Among the mostly greasy side chains on one helical face of the target, a single arginine holds out a positive charge. A binder that settles here has to satisfy both characters at once. The target is the flagellar biosynthesis protein FlhA from an unclassified Candidatus Latescibacteria, and FlhA belongs to the export machinery that builds bacterial flagella.

Target sequence: MPIKDLLTIMETLADYASLVKDTETLTEYVRHALGRTICQLYKNQDGSISVITVDPKVEQMVAESTQQTPGGITVAVEPEKLQRLFAKLNELVELMNSEGQQPILLSSPNVRLAFRKLTEAQFPQLVVLSYNEIVPGVELYSKGVLKIGNED

Starting binder, a minibinder of 66 residues: NLSKEEFAEIMFNQMVEFLKRRKKKGKSNEFIRHIGEAFFFLYKDLFPDSDLSKETFEELVEEILN

That arginine is R31 of the target. Around it lie target residues L34, I38 and L41, with V30 and T27 further along; M10, L13, A14 and A17 line another stretch, and E11 adds a negative charge. The starting binder lays two helices here. Its D45 forms a salt bridge with target R31, while its F18 and L46 cover greasy residues.

Nobody has measured binding here: the structures and the effects described are all outputs of a structure prediction model. Each round tests replacements on the running best, which at first is the starting binder.

Round 1: L46R/F47D/P48S

Binder L46 is near the end of helix 2, and F47 and P48 are in the loop after it. What do a positive, a negative and a small polar side chain do here?

Prediction: the set is expected to hurt badly, and the running best stands. L46 had rested on target I38 and L41, with its backbone hydrogen-bonded to Y42; F47 had covered L41, and P48 had only grazed P124 and Q125. The new version has no reliable placement, so no new contacts can be read. Charge facing greasy residues is a likely cause, though the three are not separated.

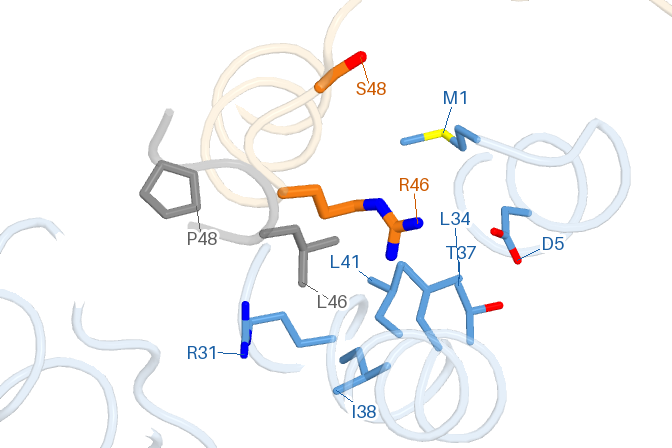
Binder replacements L46R and P48S near target residues R31, L34, I38 and L41, with the old side chains gray, the new ones orange and the target's residues blue. These views use one predicted model apiece and draw its polar contacts as dashes; the discussion ignores those that don't recur across predictions.

Round 2: N1H/R22Q/L42T

These replacements fall at the binder's first residue, in helix 1 and in helix 2. Does trading R22's charge and L42's bulk for smaller polar groups pay?

Prediction: the trio comes out ahead, and all three are carried forward. R22 gives up a side-chain hydrogen bond to the backbone of target E11, and Q22 only brushes E11 and A14. L42 had lain against R31; T42 lies against V30. H1 lightly meets Q40. Elsewhere, binder K25 gains a salt bridge with E11, which may offset the lost R22 bond. Which replacement matters most is not shown.

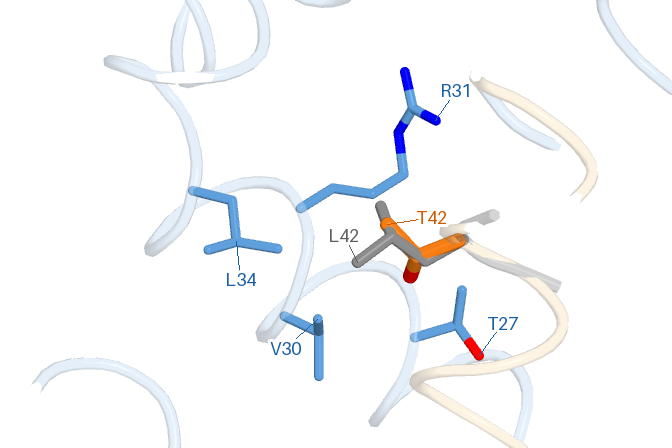
Binder replacement L42T beside target residues T27, V30, R31 and L34.

Round 3: E17D/F31L/F39H

E17 is in helix 1; F31 and F39 are in helix 2. Can the binder accept a shorter acid, a smaller greasy group and a more polar ring together?

Prediction: the modelled interaction gets much weaker, so none is kept. F31 had covered target A14, A17 and S18, F39 had covered M10, L13 and V30, and E17 had little contact, with L7. Confidence in the placement is lost, leaving nothing to compare. Histidine's polarity suits the greasy surroundings of F39 poorly, a plausible but unisolated reason.

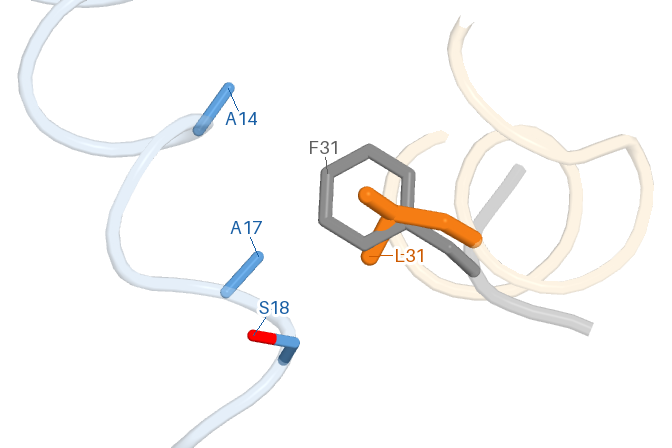
Binder replacement F31L beside target residues A14, A17 and S18.

Round 4: R21F/K25G/L46F

R21 and K25 are in helix 1, L46 in helix 2. What follows when two positive charges go and a leucine becomes a phenylalanine?

Prediction: this version falls far behind, and the running best is unchanged. Both R21 and K25 had formed salt bridges with target E11, and R21 also covered L7; L46 had rested on I38 and L41. The model finds no trustworthy arrangement for the replacements. Losing both partners of E11 probably costs something, but the larger ring at 46 could also contribute.

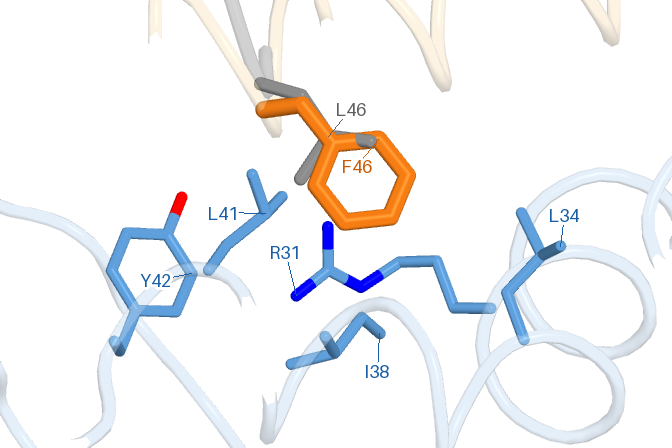
Binder replacement L46F beside target residues R31, L34, I38, L41 and Y42.

Round 5: F18Q/E37R/F41M

F18 is in helix 1, E37 and F41 in helix 2. Can a polar glutamine stand in for F18 while the other two also change?

Prediction: it underperforms in silico, plainly but not drastically, and is set aside. Q18 keeps target M10, E11 and A14 but loses L7. R37 touches T23 more lightly than E37 did, and M41 moves from T23 to T27. K25 gains a salt bridge with D15, yet F39 loses L13 and I35 loses A17. Glutamine's polarity among greasy residues may explain part of the drop.

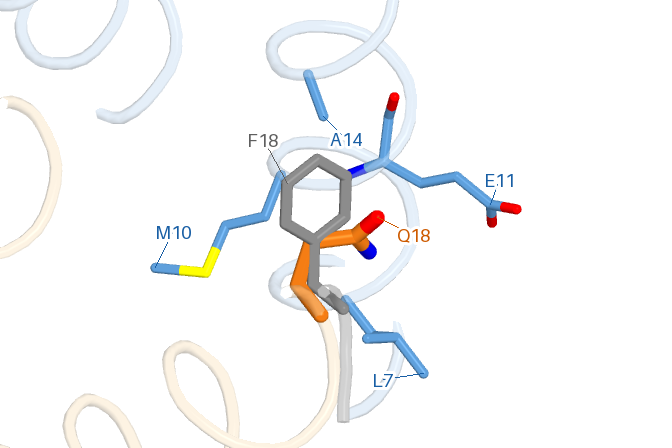
Binder replacement F18Q beside target residues L7, M10, E11 and A14.

Round 6: H1N/I35V/S53T

Residues 1 and 53 lie in loops, and I35 is in helix 2. How much does trimming I35 to valine matter?

Prediction: the set is predicted to be neutral, so the running best is retained. I35 had covered target A17 and L26; V35 touches both only lightly, as its smaller size would suggest. N1 loses H1's faint contact with Q40, and residue 53 has no steady contact either way. F39 also loses L13, with no net penalty.

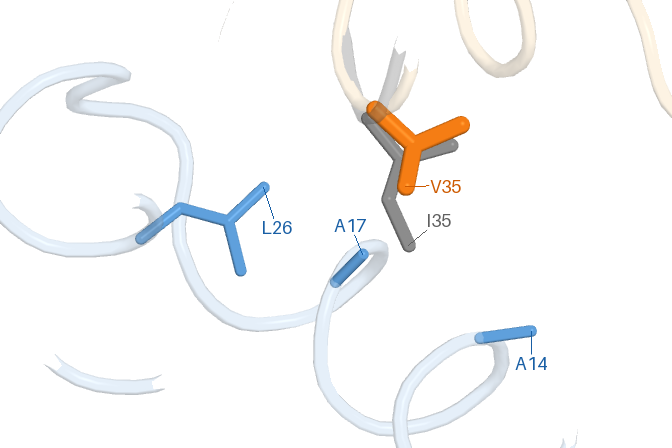
Binder replacement I35V beside target residues A14, A17 and L26.

Round 7: H1N/F18M/E37D

Here the terminal histidine reverts, F18 in helix 1 becomes a methionine, and E37 in helix 2 gets shorter. Does F18 need its ring?

Prediction: the modelled strength hardly moves, and nothing is carried forward. M18 keeps target M10 and E11 but gives up L7 and A14. D37 reaches T23 less well than E37, and N1 lacks steady contact. Binder Q14 gains I3 while F7 loses it, and R21 loses its salt bridge with E11. Methionine is still greasy, which may be why the change is tolerated.

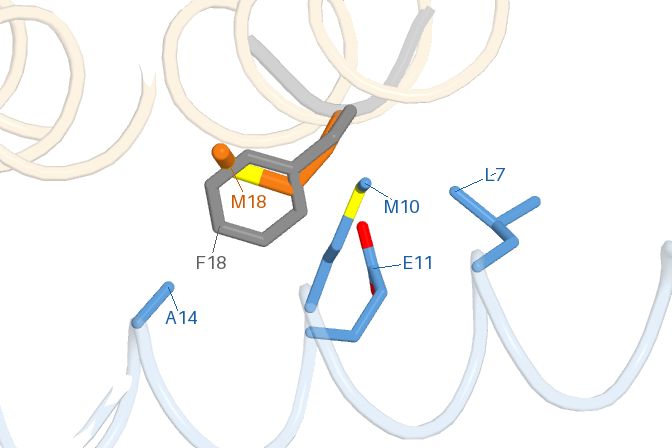
Binder replacement F18M beside target residues L7, M10, E11 and A14.

Round 8: K4P/F7M/F41I

K4 and F7 are in helix 1, F41 in helix 2. What happens when two aromatic rings give way to non-aromatic greasy side chains and K4 becomes proline?

Prediction: the trio is predicted to be strongly beneficial and becomes the running best. M7 keeps target I3, Q40 and L41 and adds T37. I41 trades T23 for T27, and position 4 swaps a faint touch on Q102 for one on L41. This comes despite D45 losing its salt bridge with R112. Methionine's slimmer shape may suit position 7, though the gain belongs to the set.

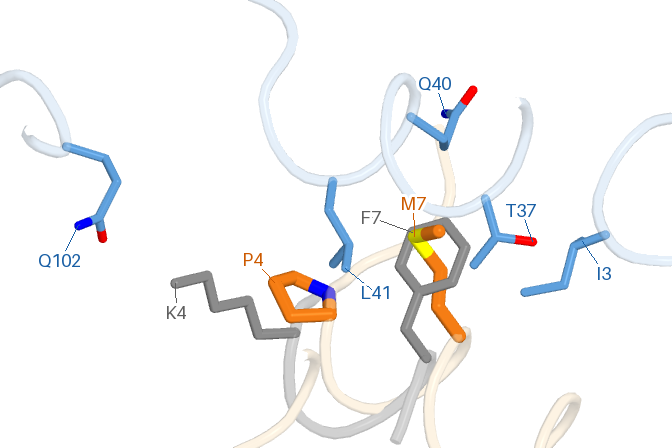
Binder replacements K4P and F7M near target residues I3, T37, Q40, L41 and Q102.

Round 9: V16I/F31L/S50E

V16 is in helix 1, F31 in helix 2 and S50 in a loop. F31L was last tried alongside E17D and F39H; how does it behave in new company?

Prediction: this version comes out ahead, and all three are carried forward. L31 keeps target A17 and S18 but releases A14. Positions 16 and 50 have no steady contact before or after. Binder M11 gains L34 and T37, and F18 gains L13 while losing E11 and A14. A smaller greasy group seems acceptable at 31, but the contacts do not assign the credit.

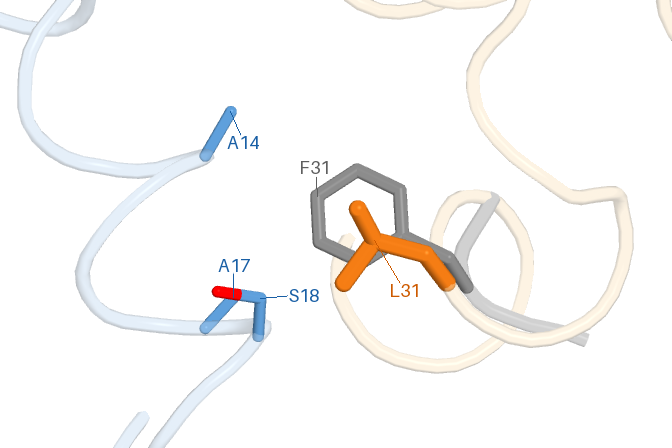
Binder replacement F31L beside target residues A14, A17 and S18.

Round 10: M7F/A38V/T42V

Phenylalanine returns at position 7 in helix 1, while two helix 2 residues become valine. Does more greasy surface help?

Prediction: the set is strongly deleterious, and the running best holds. F7 keeps target Q40 and L41 but swaps I3 for M1. V38 adds T23 to L26 and T27, and V42 stays on V30. Meanwhile M11 loses L34 and T37. The bulkier ring at 7 may disturb this neighborhood; added contact at 38 does not rescue the set.

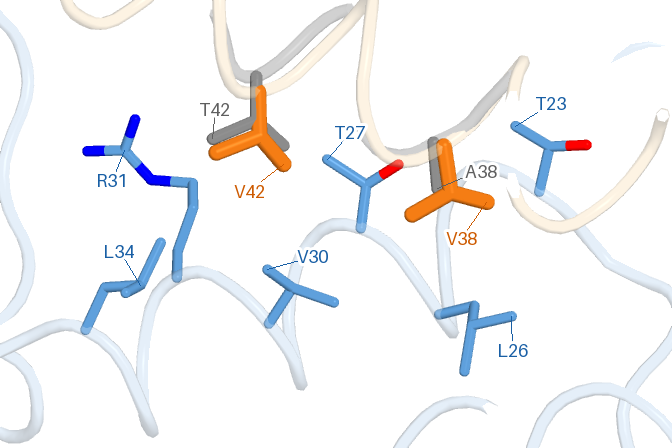
Binder replacements A38V and T42V near target residues T23, L26, T27, V30, R31 and L34.

Round 11: R21K/I35L/E37M

R21 is in helix 1; I35 and E37 are in helix 2. The first replacement keeps its charge, the second its greasiness, and the third loses a charge. Is that conservative enough?

Prediction: it falls far behind and is dropped. K21 loses R21's light touch on target L7 and E11. L35 exchanges A14 for L13 while keeping A17, and M37 still meets T23. M11 loses T37. These modest shifts do not explain so large a drop.

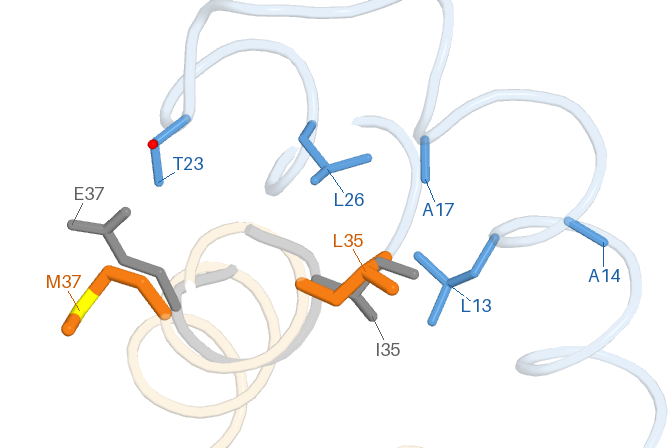
Binder replacements I35L and E37M near target residues L13, A14, A17, T23 and L26.

Round 12: A38E/L46N/F47L

A38 and L46 are in helix 2, and F47 follows in the loop. Can this end of the binder take an acid and an amide if residue 47 stays greasy?

Prediction: the modelled interaction weakens greatly, leaving the running best in place. A38 had covered target L26 and T27, L46 had covered I38 and L41, and F47 had met L41. The new placement cannot be trusted, so their replacements' contacts are unknown. Polar groups facing a greasy surface are a reasonable suspect.

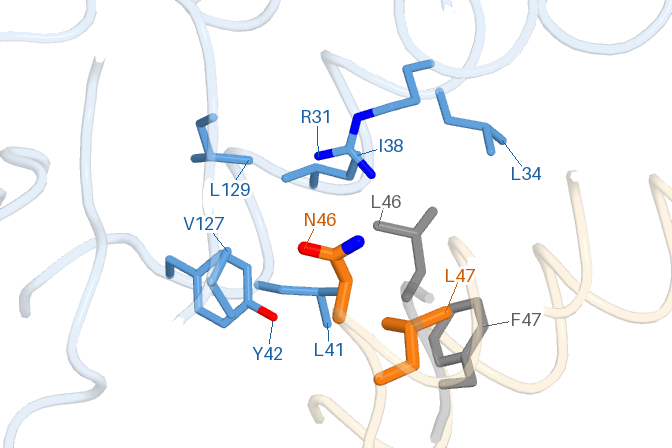
Binder replacements L46N and F47L near target residues I38, L41, Y42, V127 and L129.

Round 13: M7N/F39Y/L46I

M7 is in helix 1, F39 and L46 in helix 2. What do an amide, an added hydroxyl and a reshaped greasy group do?

Prediction: the trio is expected to hurt severely, and it is not kept. N7 holds only target L41, losing I3 and Q40. Y39 keeps M10 and V30 but loses L13, and I46 keeps I38 but loses L41. Asparagine's polarity at 7 is one likely cost, although all three positions lose contact.

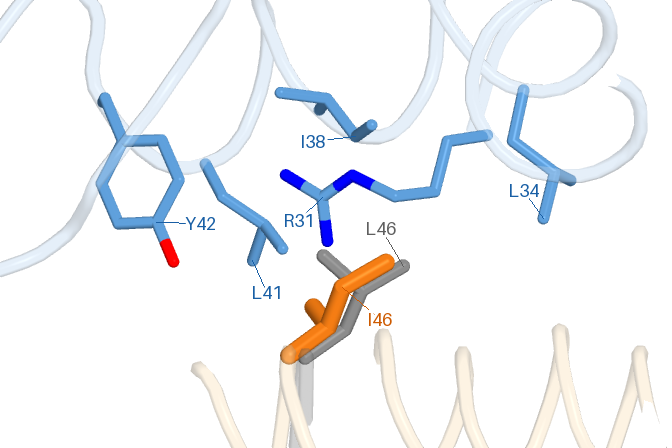
Binder replacement L46I beside target residues R31, L34, I38, L41 and Y42.

Round 14: M7V/K27G/A38T

M7 is in helix 1, K27 in the loop between helices, and A38 in helix 2. Is a short greasy side chain enough at position 7?

Prediction: this version is far behind in the prediction, and the running best survives. V7 only skims target T37, where M7 had reached I3, Q40 and L41. G27 drops a faint touch on D15, and T38 keeps L26 and T27. M11 also loses L34 and T37. Valine's shorter side chain fits the loss at 7, but does not prove it decisive.

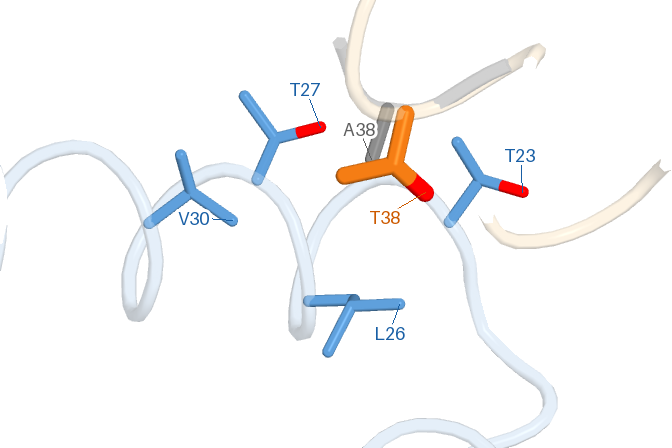
Binder replacement A38T beside target residues T23, L26, T27 and V30.

Round 15: L2F/R21N/L46A

L2 is in the leading loop, R21 in helix 1 and L46 in helix 2. How does the binder fare with L46 cut back to alanine?

Prediction: it is predicted to be highly deleterious, so all three are discarded. A46 still meets target I38 but no longer L41. N21 loses R21's light contact with L7 and E11, and residue 2 has no steady contact in either form. M7 gains T37, without rescuing the design. Alanine's small size probably leaves L41 less well covered.

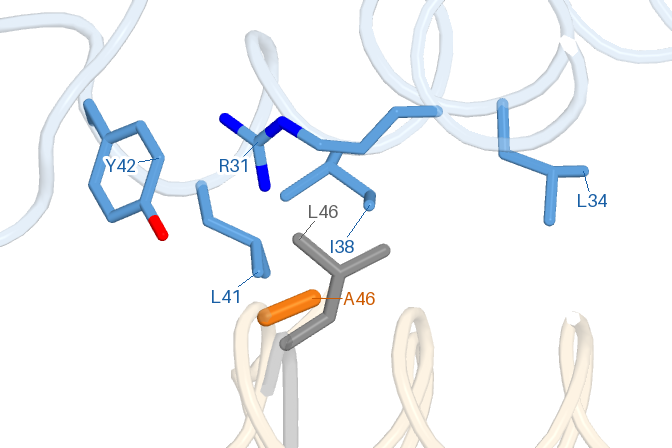
Binder replacement L46A beside target residues R31, L34, I38, L41 and Y42.

Round 16: I10Y/I41H/L46N

I10 is in helix 1; I41 and L46 are in helix 2. Can new polar groups earn their place through hydrogen bonds?

Prediction: the set underperforms by a wide margin, and the running best stays. Y10 keeps target I3 and adds L6. H41 touches T27 only lightly. N46 gains hydrogen bonds to Y42, one from its backbone, but loses L41. Binder F18 and F39 both lose L13. The new bonds apparently do not repay the lost greasy contact.

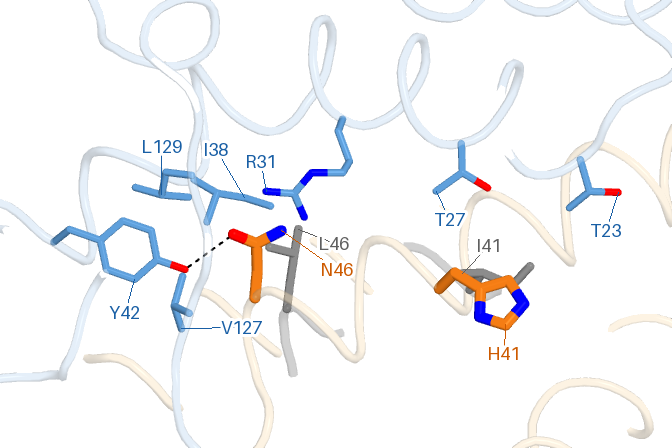
Binder replacements I41H and L46N near target residues T23, T27, I38, Y42 and V127.

The overall best is therefore the design from round 9, predicted to be far stronger than the starting binder.

Final binder: HLSPEEMAEIMFNQMIEFLKRQKKKGKSNELIRHIGEAFFITYKDLFPDEDLSKETFEELVEEILN

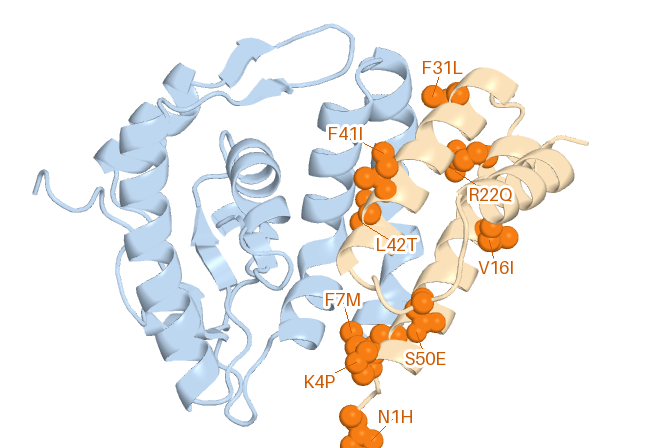
The whole final complex, with the target pale blue, the binder pale orange and the side chains that differ from the start shown as orange spheres.

What this target wants from a binder

The predictions favor a greasy core with a few well-placed polar contacts. At binder position 46, leucine covers target I38 and L41; every set that replaced it fell far behind, whether with a charged, polar, smaller, larger or reshaped side chain. At position 7, methionine is favored: the sets bringing phenylalanine, asparagine or valine back in its place all lost badly. Position 39 favors phenylalanine against M10, L13 and V30, and position 18 a greasy side chain, with methionine tolerated and glutamine in a weaker set.

Smaller groups can suffice. Leucine at 31 and isoleucine at 41 belong to the best design, and alanine at 38 is best left alone, since larger replacements appeared only in losing sets. Position 35 tolerates valine; leucine there came in a losing set.

For polar contacts, the final model pairs binder D45 with target R31 and R116, and K25 with E11. The side chains of H34 and Q14 bond to the backbones of V20 and I3. D45, H34 and Q14 were never replaced, so their importance is inferred from contacts alone.

Avoid putting charge or polarity against I38 and L41, and do not count on extra contacts to mean a stronger prediction. Because replacements came in groups, these remain leanings rather than isolated effects.